Phe69 of the target is the residue to notice first: a large aromatic ring on a strand, open to a partner. Val65 and Val66 lie near it on the same stretch, Arg68 adds a positive charge, and Asp86 offers a negative one. The target is a SnoaL-like domain-containing protein from Bacteria. The binder is a 66-residue minibinder, a small helical protein whose first two helices cover this surface.

Every structure and every effect described here is computed, judged at the predicted interface, and none is measured.

Target sequence: MNTTTRTEMPTPVARYFTGMNALDGDAMAAAFAEDGMVNDIRREFLGRDAIRRWAEEESVAAKVVVTRFVQARAHHGDWIADVEVDGEYDKTGLPDPLVLTFYFSLDGDEVSRLIIIGNRPDEPES

Starting binder sequence: QRKEFRFKAAARLLKENAKSKSLYEIAESMLRGIFDEEDLKEGIEFFRERGDKEAAELFERLLEKL

In silico complex, binder last:
Amino acid sequence: MNTTTRTEMPTPVARYFTGMNALDGDAMAAAFAEDGMVNDIRREFLGRDAIRRWAEEESVAAKVVVTRFVQARAHHGDWIADVEVDGEYDKTGLPDPLVLTFYFSLDGDEVSRLIIIGNRPDEPES
Amino acid sequence: QRKEFRFKAAARLLKENAKSKSLYEIAESMLRGIFDEEDLKEGIEFFRERGDKEAAELFERLLEKL
Repeated sequence: MNTTTRTEMPTPVARYFTGMNALDGDAMAAAFAEDGMVNDIRREFLGRDAIRRWAEEESVAAKVVVTRFVQARAHHGDWIADVEVDGEYDKTGLPDPLVLTFYFSLDGDEVSRLIIIGNRPDEPES
Repeated sequence: QRKEFRFKAAARLLKENAKSKSLYEIAESMLRGIFDEEDLKEGIEFFRERGDKEAAELFERLLEKL
């Protein structure tokens, strides 16, 4: 039951999150344009090859998965998702749960840019 | 080990998004992209063996919609 395209998760965004929770870095990278980009808390990874390595080394290796979609919304052709994540990374100094904001810039059926913003220190809710 | 982890994460995702129909449908769509028919059957057995009837039922619903 879709009333607008803005309320449903775009295919490339769904592809990214499906790959993430499948622990499949190739699938995560495949969601991006050939010249796509990831900015993971001020670290840039340019192009599918770099994104695949980032996905494998930073996400898959630590078994990072979305455990809850906090909210998700369209933003003028882009897509913003606040998600709770969990994994086997070092939790020292991080909120529990860890909430990240994923800002997807889209170009057709591909992600052109993903910007990941860390959880704010003043939201310590578990 | 990796397969069991994904079963548990999937059940958690569905349980945690149960209060929002739109977010729940997103979670289901993701999970149908991760698990084929045999995976879902294995997941059902995994949760039944552990007495987690709710998770088993969640996976049964995914299988029905495949």

In the starting model, the binder's Leu13, Asn17, Leu23, Ile26 and Met30 all meet Phe69. Its Phe5 lies against the target's Leu23, Lys63 and Val65, and its Arg12 forms a salt bridge with Asp86. Each candidate below is compared with the parent sequence, meaning the best design so far.

### Phe5, Arg12 and Leu23

The first candidate puts tyrosine in place of Phe5, glutamate in place of Arg12 and isoleucine in place of Leu23. Phe5 covers the target's Leu23, Lys63 and Val65; Arg12 pairs with Asp86 and touches Thr67; the binder's Leu23 rests on Phe69.

Introducing these three swaps will, by prediction, lower binding to the target severely. The parent sequence stays. The model cannot place the new side chains reliably, so there are no new contacts to read. One likely factor is charge: glutamate would face Asp86 with a like charge.

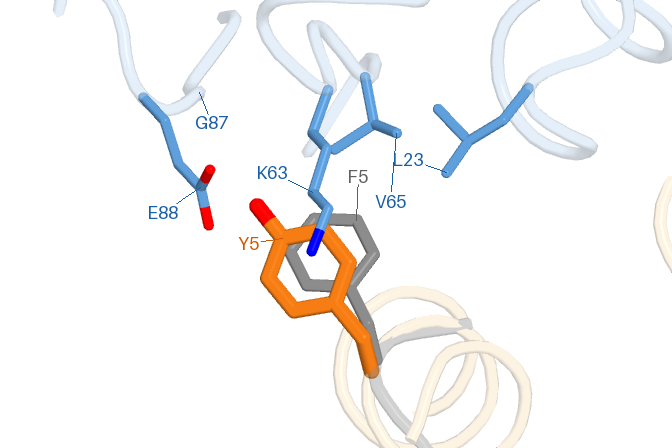
Tyrosine in place of Phe5, laid onto the earlier pose near the target's Leu23, Lys63 and Val65; old side chain gray, new one orange, target residues blue. Only one of the repeated predictions is pictured each time, with dashes for its possible hydrogen bonds; only those that persist from model to model count as bonds in the text.

### Ser22 and Ser29

This candidate puts asparagine in place of Ser22 and glutamate in place of Ser29. Both serines are on helix 2, and neither has a steady contact with the target.

It would seem that this pair of swaps leaves predicted affinity for the target higher, and both carry forward. Asn22 now grazes Thr7, while Glu29 still touches nothing steadily. Elsewhere, Leu13 reaches Arg68, Ala27 reaches Phe69, and the backbone of Met30 hydrogen-bonds to Thr18. The new side chains do not directly account for the gain, and the two swaps cannot be separated.

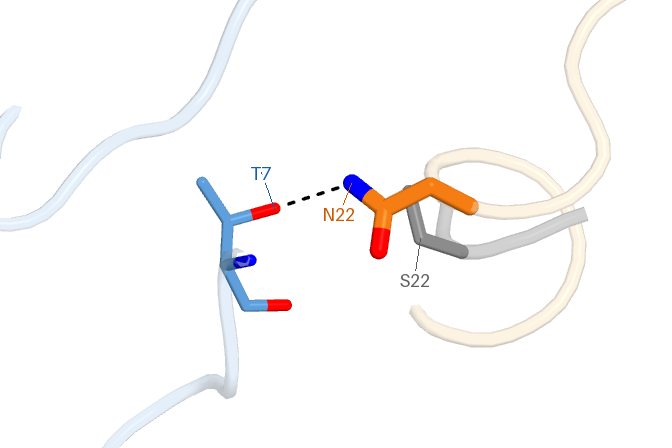
Asparagine in place of Ser22, beside the target's Thr7.

### Phe5 and Arg12

Here leucine stands in place of Phe5 and phenylalanine in place of Arg12. Phe5 still covers the target's Leu23, Lys63 and Val65, and Arg12 still holds its salt bridge with Asp86.

Modeling suggests that, upon this double swap, the binder loses a great deal of affinity for the target. The parent sequence is kept. Neither new side chain settles into a trustworthy position. Phenylalanine has no charge with which to answer Asp86, a plausible part of the loss, though the change at Phe5 may share in it.

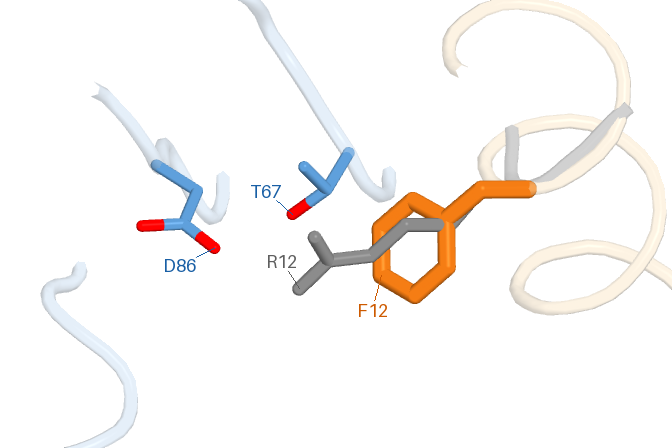
Phenylalanine in place of Arg12, laid onto the earlier pose near the target's Thr67 and Asp86.

### Gln1, Phe5 and Ile26

The swaps are methionine in place of Gln1, leucine in place of Phe5 and leucine in place of Ile26. Gln1 has no steady contact; Phe5 covers the target's Leu23, Lys63 and Val65; Ile26, on helix 2, touches Thr7, Met9 and Phe69.

Under these swaps, the interface with the target is predicted to become much weaker, so none is kept. Leu5 keeps the target's Leu23 and Lys63 but lets go of Val65, which the binder's Ala9 now meets. Leu26 loses Thr7, and Asn17 no longer packs against Phe69. Leucine is smaller than phenylalanine and probably covers less of the surface, but the lost contacts look modest beside so large a drop.

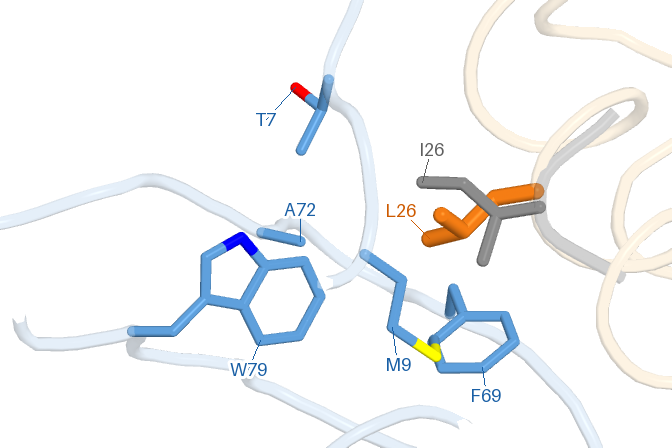
Leucine in place of Ile26, near the target's Thr7, Met9 and Phe69.

### Arg12, Leu13 and Ile26

This candidate carries tyrosine in place of Arg12, aspartate in place of Leu13 and tryptophan in place of Ile26. Arg12 pairs with Asp86. Leu13 lies along Val66, Thr67, Arg68 and Phe69, and Ile26 touches Thr7, Met9 and Phe69.

From what the model says, this trio likely diminishes binding, and by a wide margin. The parent sequence stands. No dependable placement emerges for any of the three. Aspartate would bring a charge to a place where leucine meets Val66 and Phe69, which is a likely cost, though not one that can be isolated here.

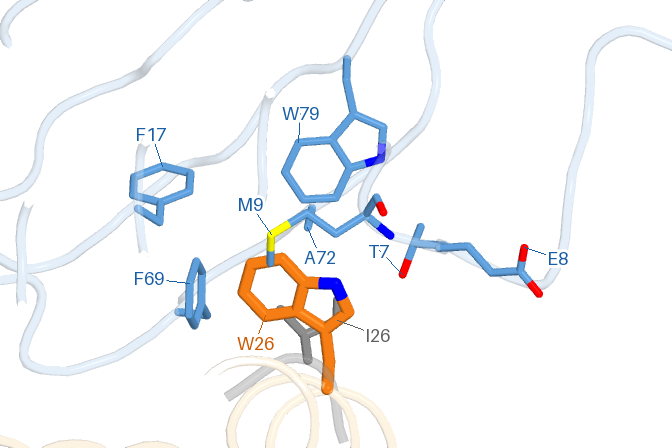
Tryptophan in place of Ile26, laid onto the earlier pose near the target's Thr7, Met9 and Phe69.

### Phe5 and Leu23

Glutamate takes the place of Phe5, and glutamine the place of Leu23. Phe5 covers the target's Leu23, Lys63 and Val65; the binder's Leu23 sits on Phe69 and Gln71.

Introducing both swaps will, according to the model, lower binding to the target drastically, and neither is retained. The new side chains have no reliable position. Both replacements are polar where the old residues met greasy neighbors. Glutamate could in principle attract Lys63, but any such benefit does not rescue the pair.

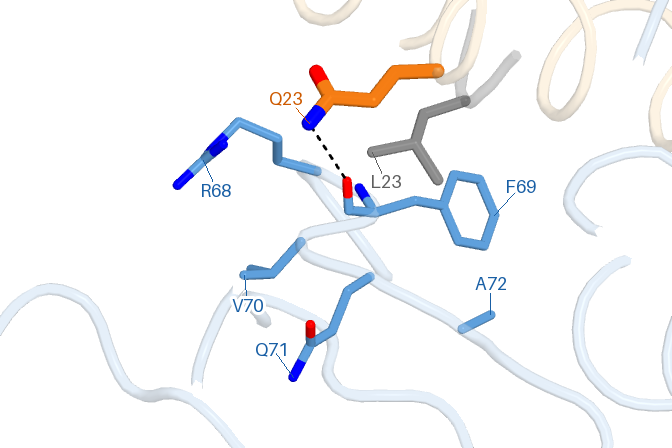
Glutamine in place of Leu23, near the target's Phe69 and Gln71.

### Arg12 and Leu23

Alanine goes in place of Arg12 and phenylalanine in place of Leu23. The parent's Arg12 forms the salt bridge with Asp86 and touches Thr67, while its Leu23 meets Phe69 and Gln71.

It would seem that this pairing leaves predicted affinity for the target far lower. The parent sequence remains. The model offers no firm placement for either residue. Alanine is short and uncharged, so the link to Asp86 cannot survive, a likely contributor alongside whatever the bulkier ring does at position 23.

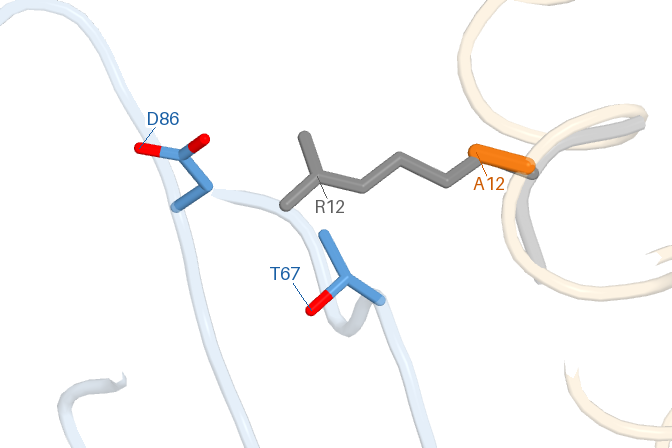
Alanine in place of Arg12, laid onto the earlier pose near the target's Thr67 and Asp86.

### Arg2, Arg12 and Ile26

The swaps are lysine in place of Arg2, asparagine in place of Arg12 and valine in place of Ile26. Arg2 rests on the target's Leu23, Arg12 pairs with Asp86, and Ile26 touches Thr7, Met9 and Phe69.

Modeling suggests that, upon these swaps, the binder loses most of its advantage in affinity for the target, a large drop. None is carried forward. The new contacts cannot be read with confidence. Asparagine is polar but carries no charge, so it probably cannot replace arginine's pairing with Asp86.

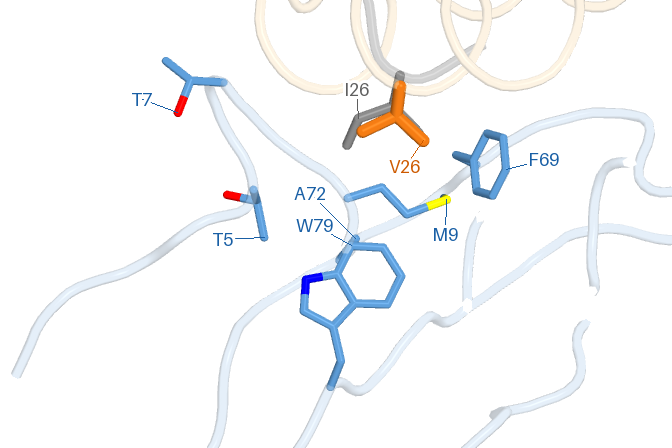
Valine in place of Ile26, near the target's Thr7, Met9 and Phe69.

### Ala9 and Leu13

This candidate has phenylalanine in place of Ala9 and threonine in place of Leu13, both on helix 1. Ala9 only brushes Val65; Leu13 lies along Val66, Thr67, Arg68 and Phe69.

Under this double swap, the interface with the target is predicted to become far weaker, and the parent sequence holds. Neither side chain finds a credible position. Phenylalanine is much larger than alanine and may not fit where the helix already runs close to Val65; the threonine change may also contribute.

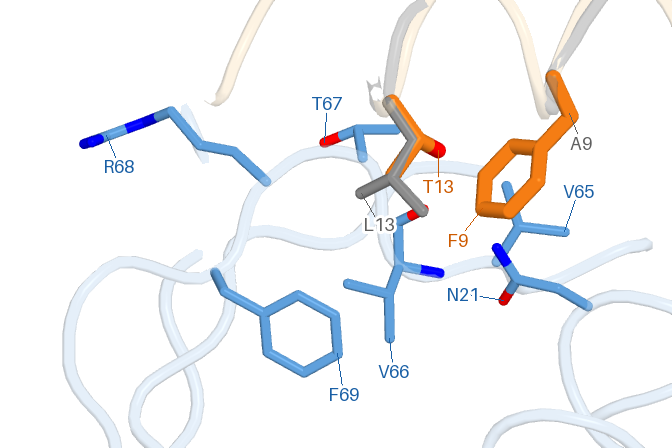
Phenylalanine in place of Ala9 and threonine in place of Leu13, laid onto the earlier pose near the target's Val65, Val66 and Phe69.

### Lys3, Glu16 and Arg32

Glutamate replaces Lys3, asparagine replaces Glu16 and leucine replaces Arg32. Only Glu16 has a steady contact, lying against Arg68.

From what the model says, this trio likely enhances binding, and all three swaps join the parent sequence. Asn16 stays against Arg68, and its side chain adds a hydrogen bond to the backbone of Thr67. That bond is a reasonable explanation, but not a proven one, since the swaps arrive together. There are also losses: the binder's Arg6 gives up its hydrogen bond to the backbone of Ala22, and Ala27 leaves Phe69.

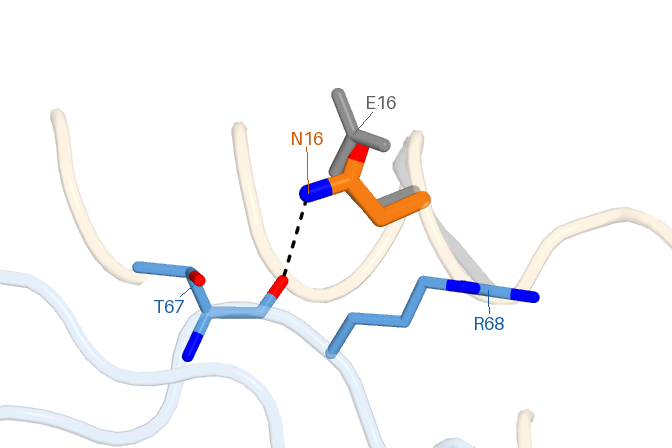
Asparagine in place of Glu16, near the target's Thr67 and Arg68.

### Leu13, Ile26 and Asp39

The swaps are alanine in place of Leu13, methionine in place of Ile26 and glutamine in place of Asp39. Leu13 spans Val66 to Phe69, Ile26 touches Thr7, Met9 and Phe69, and Asp39, on helix 3, has no steady contact.

Introducing this set will, by prediction, raise binding to the target, and all three swaps are kept. Ala13 merely grazes Val66 and Thr67. Met26 keeps Met9 and Phe69, trading Thr7 for Ala72. Ala27 returns to Phe69 and Glu29 meets Met9, while Asn17 stops packing on Phe69 and Met30 on Thr18. Methionine's long, flexible, greasy side chain plausibly suits this patch, though its share of the gain is unknown.

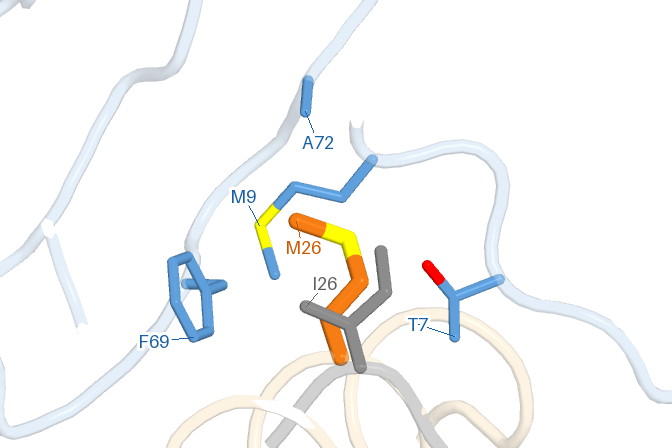
Methionine in place of Ile26, near the target's Met9, Phe69 and Ala72.

### Ala13, Leu23 and Ile34

Glutamate stands in place of Ala13, phenylalanine in place of Leu23 and alanine in place of Ile34. Ala13 grazes Val66 and Thr67, the binder's Leu23 sits on Phe69, and Ile34 touches Thr18, Asn21 and Ala22.

It would seem that these swaps leave predicted affinity for the target much lower, so the parent sequence is unchanged. Yet Glu13 hydrogen-bonds to Asn21 and packs on Val66 and Thr67, and Phe23 adds Val70 and Gln71. Against that, Ala34 keeps only Ala22, Phe5 leaves the target's Leu23, Met26 leaves Ala72 and Ala27 leaves Phe69. The small alanine at 34 probably costs coverage; the contacts do not settle the rest.

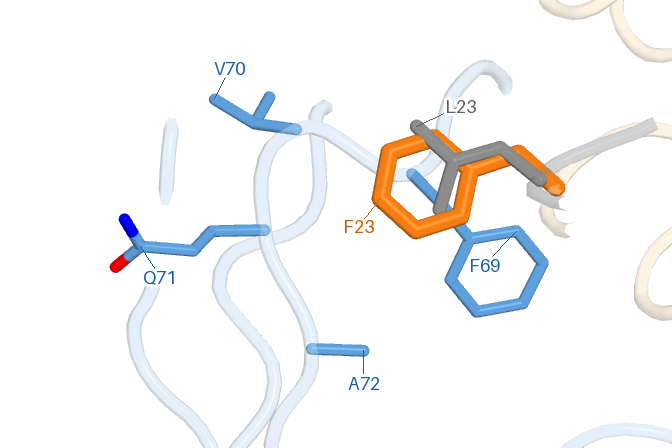
Phenylalanine in place of Leu23, near the target's Phe69, Val70 and Gln71.

### Ala13 and Gly33

Histidine goes in place of Ala13 and serine in place of Gly33. Ala13 grazes Val66 and Thr67; Gly33, on helix 2, grazes Thr18.

Modeling suggests that, upon this pair of swaps, the binder loses affinity for the target, and neither is adopted. His13 makes more contacts than alanine did: its side chain hydrogen-bonds to the backbone of Val66 and packs along Val66 to Phe69. Ser33 still only grazes Thr18. Met30, however, loses both its backbone hydrogen bond to Thr18 and its packing on Phe69, and Glu29 leaves Met9. The local gain may come at the expense of helix 2.

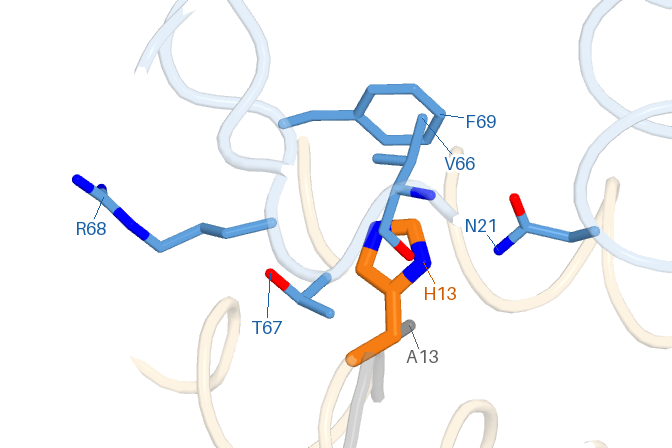
Histidine in place of Ala13, near the target's Val66, Thr67 and Phe69.

### Phe5, Glu25 and Ala27

This candidate has tyrosine in place of Phe5, glycine in place of Glu25 and isoleucine in place of Ala27. Phe5 covers the target's Leu23, Lys63 and Val65, Glu25 grazes the target's Arg6 and Thr7, and Ala27 rests on Phe69.

Under these swaps, the interface with the target is predicted to become drastically weaker. The parent sequence persists. None of the new side chains can be placed with assurance. Glycine tends to loosen helices, which may matter in the middle of helix 2, but the three effects cannot be told apart.

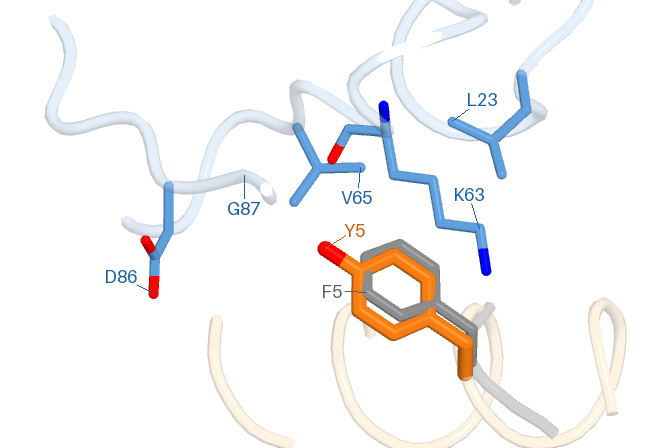
Tyrosine in place of Phe5, laid onto the earlier pose near the target's Leu23, Lys63 and Val65.

### Arg2, Arg12 and Glu25

The swaps are valine in place of Arg2, tyrosine in place of Arg12 and histidine in place of Glu25. Arg2 packs on the target's Leu23 and its side chain hydrogen-bonds to that residue's backbone. Arg12 pairs with Asp86, and Glu25 grazes the target's Arg6 and Thr7.

From what the model says, this trio likely diminishes binding very substantially, and it is set aside. The new contacts remain unresolved. Two arginines are lost at once, and with them probably the charge pairing at Asp86.

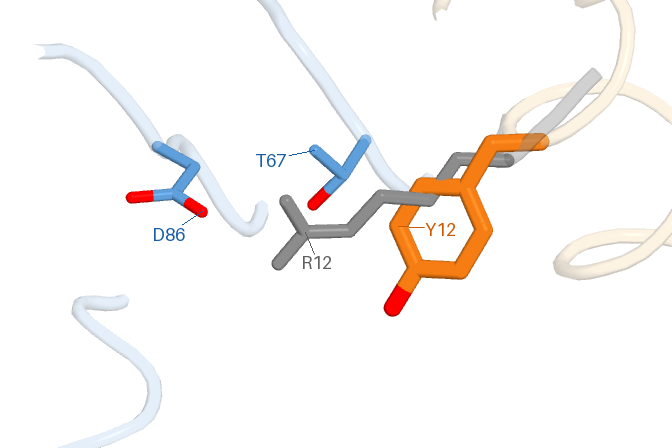
Tyrosine in place of Arg12, near the target's Thr67 and Asp86.

### Ala9, Asn16 and Glu25

Phenylalanine takes the place of Ala9, glutamine that of Asn16 and tryptophan that of Glu25. Ala9 packs on Val65, Asn16 hydrogen-bonds to the backbone of Thr67 and lies on Arg68, and Glu25 grazes the target's Arg6 and Thr7.

Introducing these swaps will, in the model's estimate, lower binding to the target profoundly, and the parent sequence is retained. No new side chain has a believable pose. Two small or lightly engaged positions receive large aromatic rings, and crowding is a likely problem.

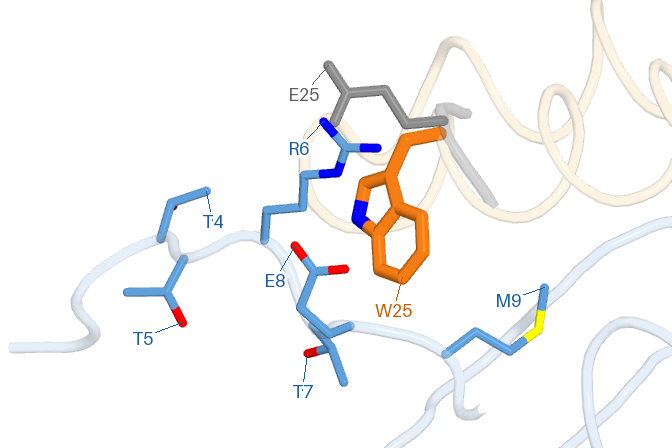
Tryptophan in place of Glu25, near the target's Arg6 and Thr7.

### Phe5 and Ile34

Leucine stands in place of Phe5 and tryptophan in place of Ile34. Phe5 covers the target's Leu23, Lys63 and Val65; Ile34 touches Thr18, Asn21 and Ala22.

It would seem that this pair leaves predicted affinity for the target far lower, and neither swap is taken up. The model gives no settled position for either one. Tryptophan is much bulkier than isoleucine and may not fit beside Asn21 and Ala22, while leucine offers less surface than phenylalanine.

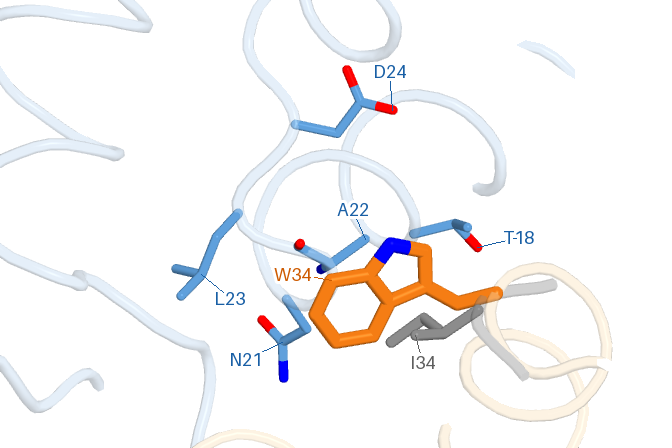
Tryptophan in place of Ile34, laid onto the earlier pose near the target's Thr18, Asn21 and Ala22.

### The overall best design

The best design is the parent sequence that stands after methionine enters at position 26. It differs from the start by glutamate at 3, alanine at 13, asparagine at 16 and 22, methionine at 26, glutamate at 29, leucine at 32 and glutamine at 39. Its predicted binding is far better than the starting design's, and its modelled interface is confident.

Final binder sequence: QREEFRFKAAARALKNNAKSKNLYEMAEEMLLGIFDEEQLKEGIEFFRERGDKEAAELFERLLEKL

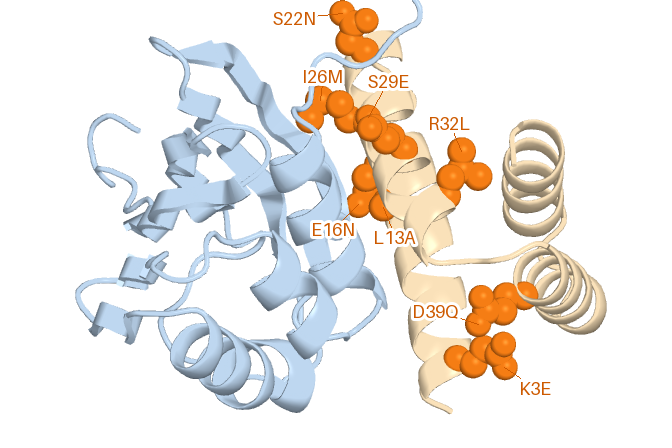
The whole final complex, target pale blue and binder pale orange, with the side chains that differ from the start as orange spheres.

### What this target wants from a binder

The predictions favor a greasy helix 2 over Phe69. Leu23, Met26, Ala27 and Met30 all meet that ring, and Ile34 extends the contact to Thr18, Asn21 and Ala22. At 26, methionine sits in the best design, while leucine, valine and tryptophan appear only in candidates that fall. At 34, both a smaller and a much larger side chain accompany large losses.

On helix 1, the predictions favor phenylalanine at 5, against the target's Leu23, Lys63 and Val65, and arginine at 12, opposite Asp86. Every replacement tried at either position coincides with a large drop, though always alongside other swaps. Arg2 adds a hydrogen bond to the backbone of the target's Leu23. Asparagine at 16 adds one to the backbone of Thr67, and Asn17 adds another to the backbone of Phe69.

Small residues appear to suit positions 9 and 13. Phenylalanine at 9 is best avoided, and at 13 even side chains that gain contacts, glutamate and histidine, come with weaker predictions. More contact at one position is therefore not a reliable guide by itself. Large aromatics at 25 and 34 also look unwise. Because most swaps were tried in company, these are leanings rather than isolated rules, and the swaps at 3, 22, 32 and 39 earn no separate credit.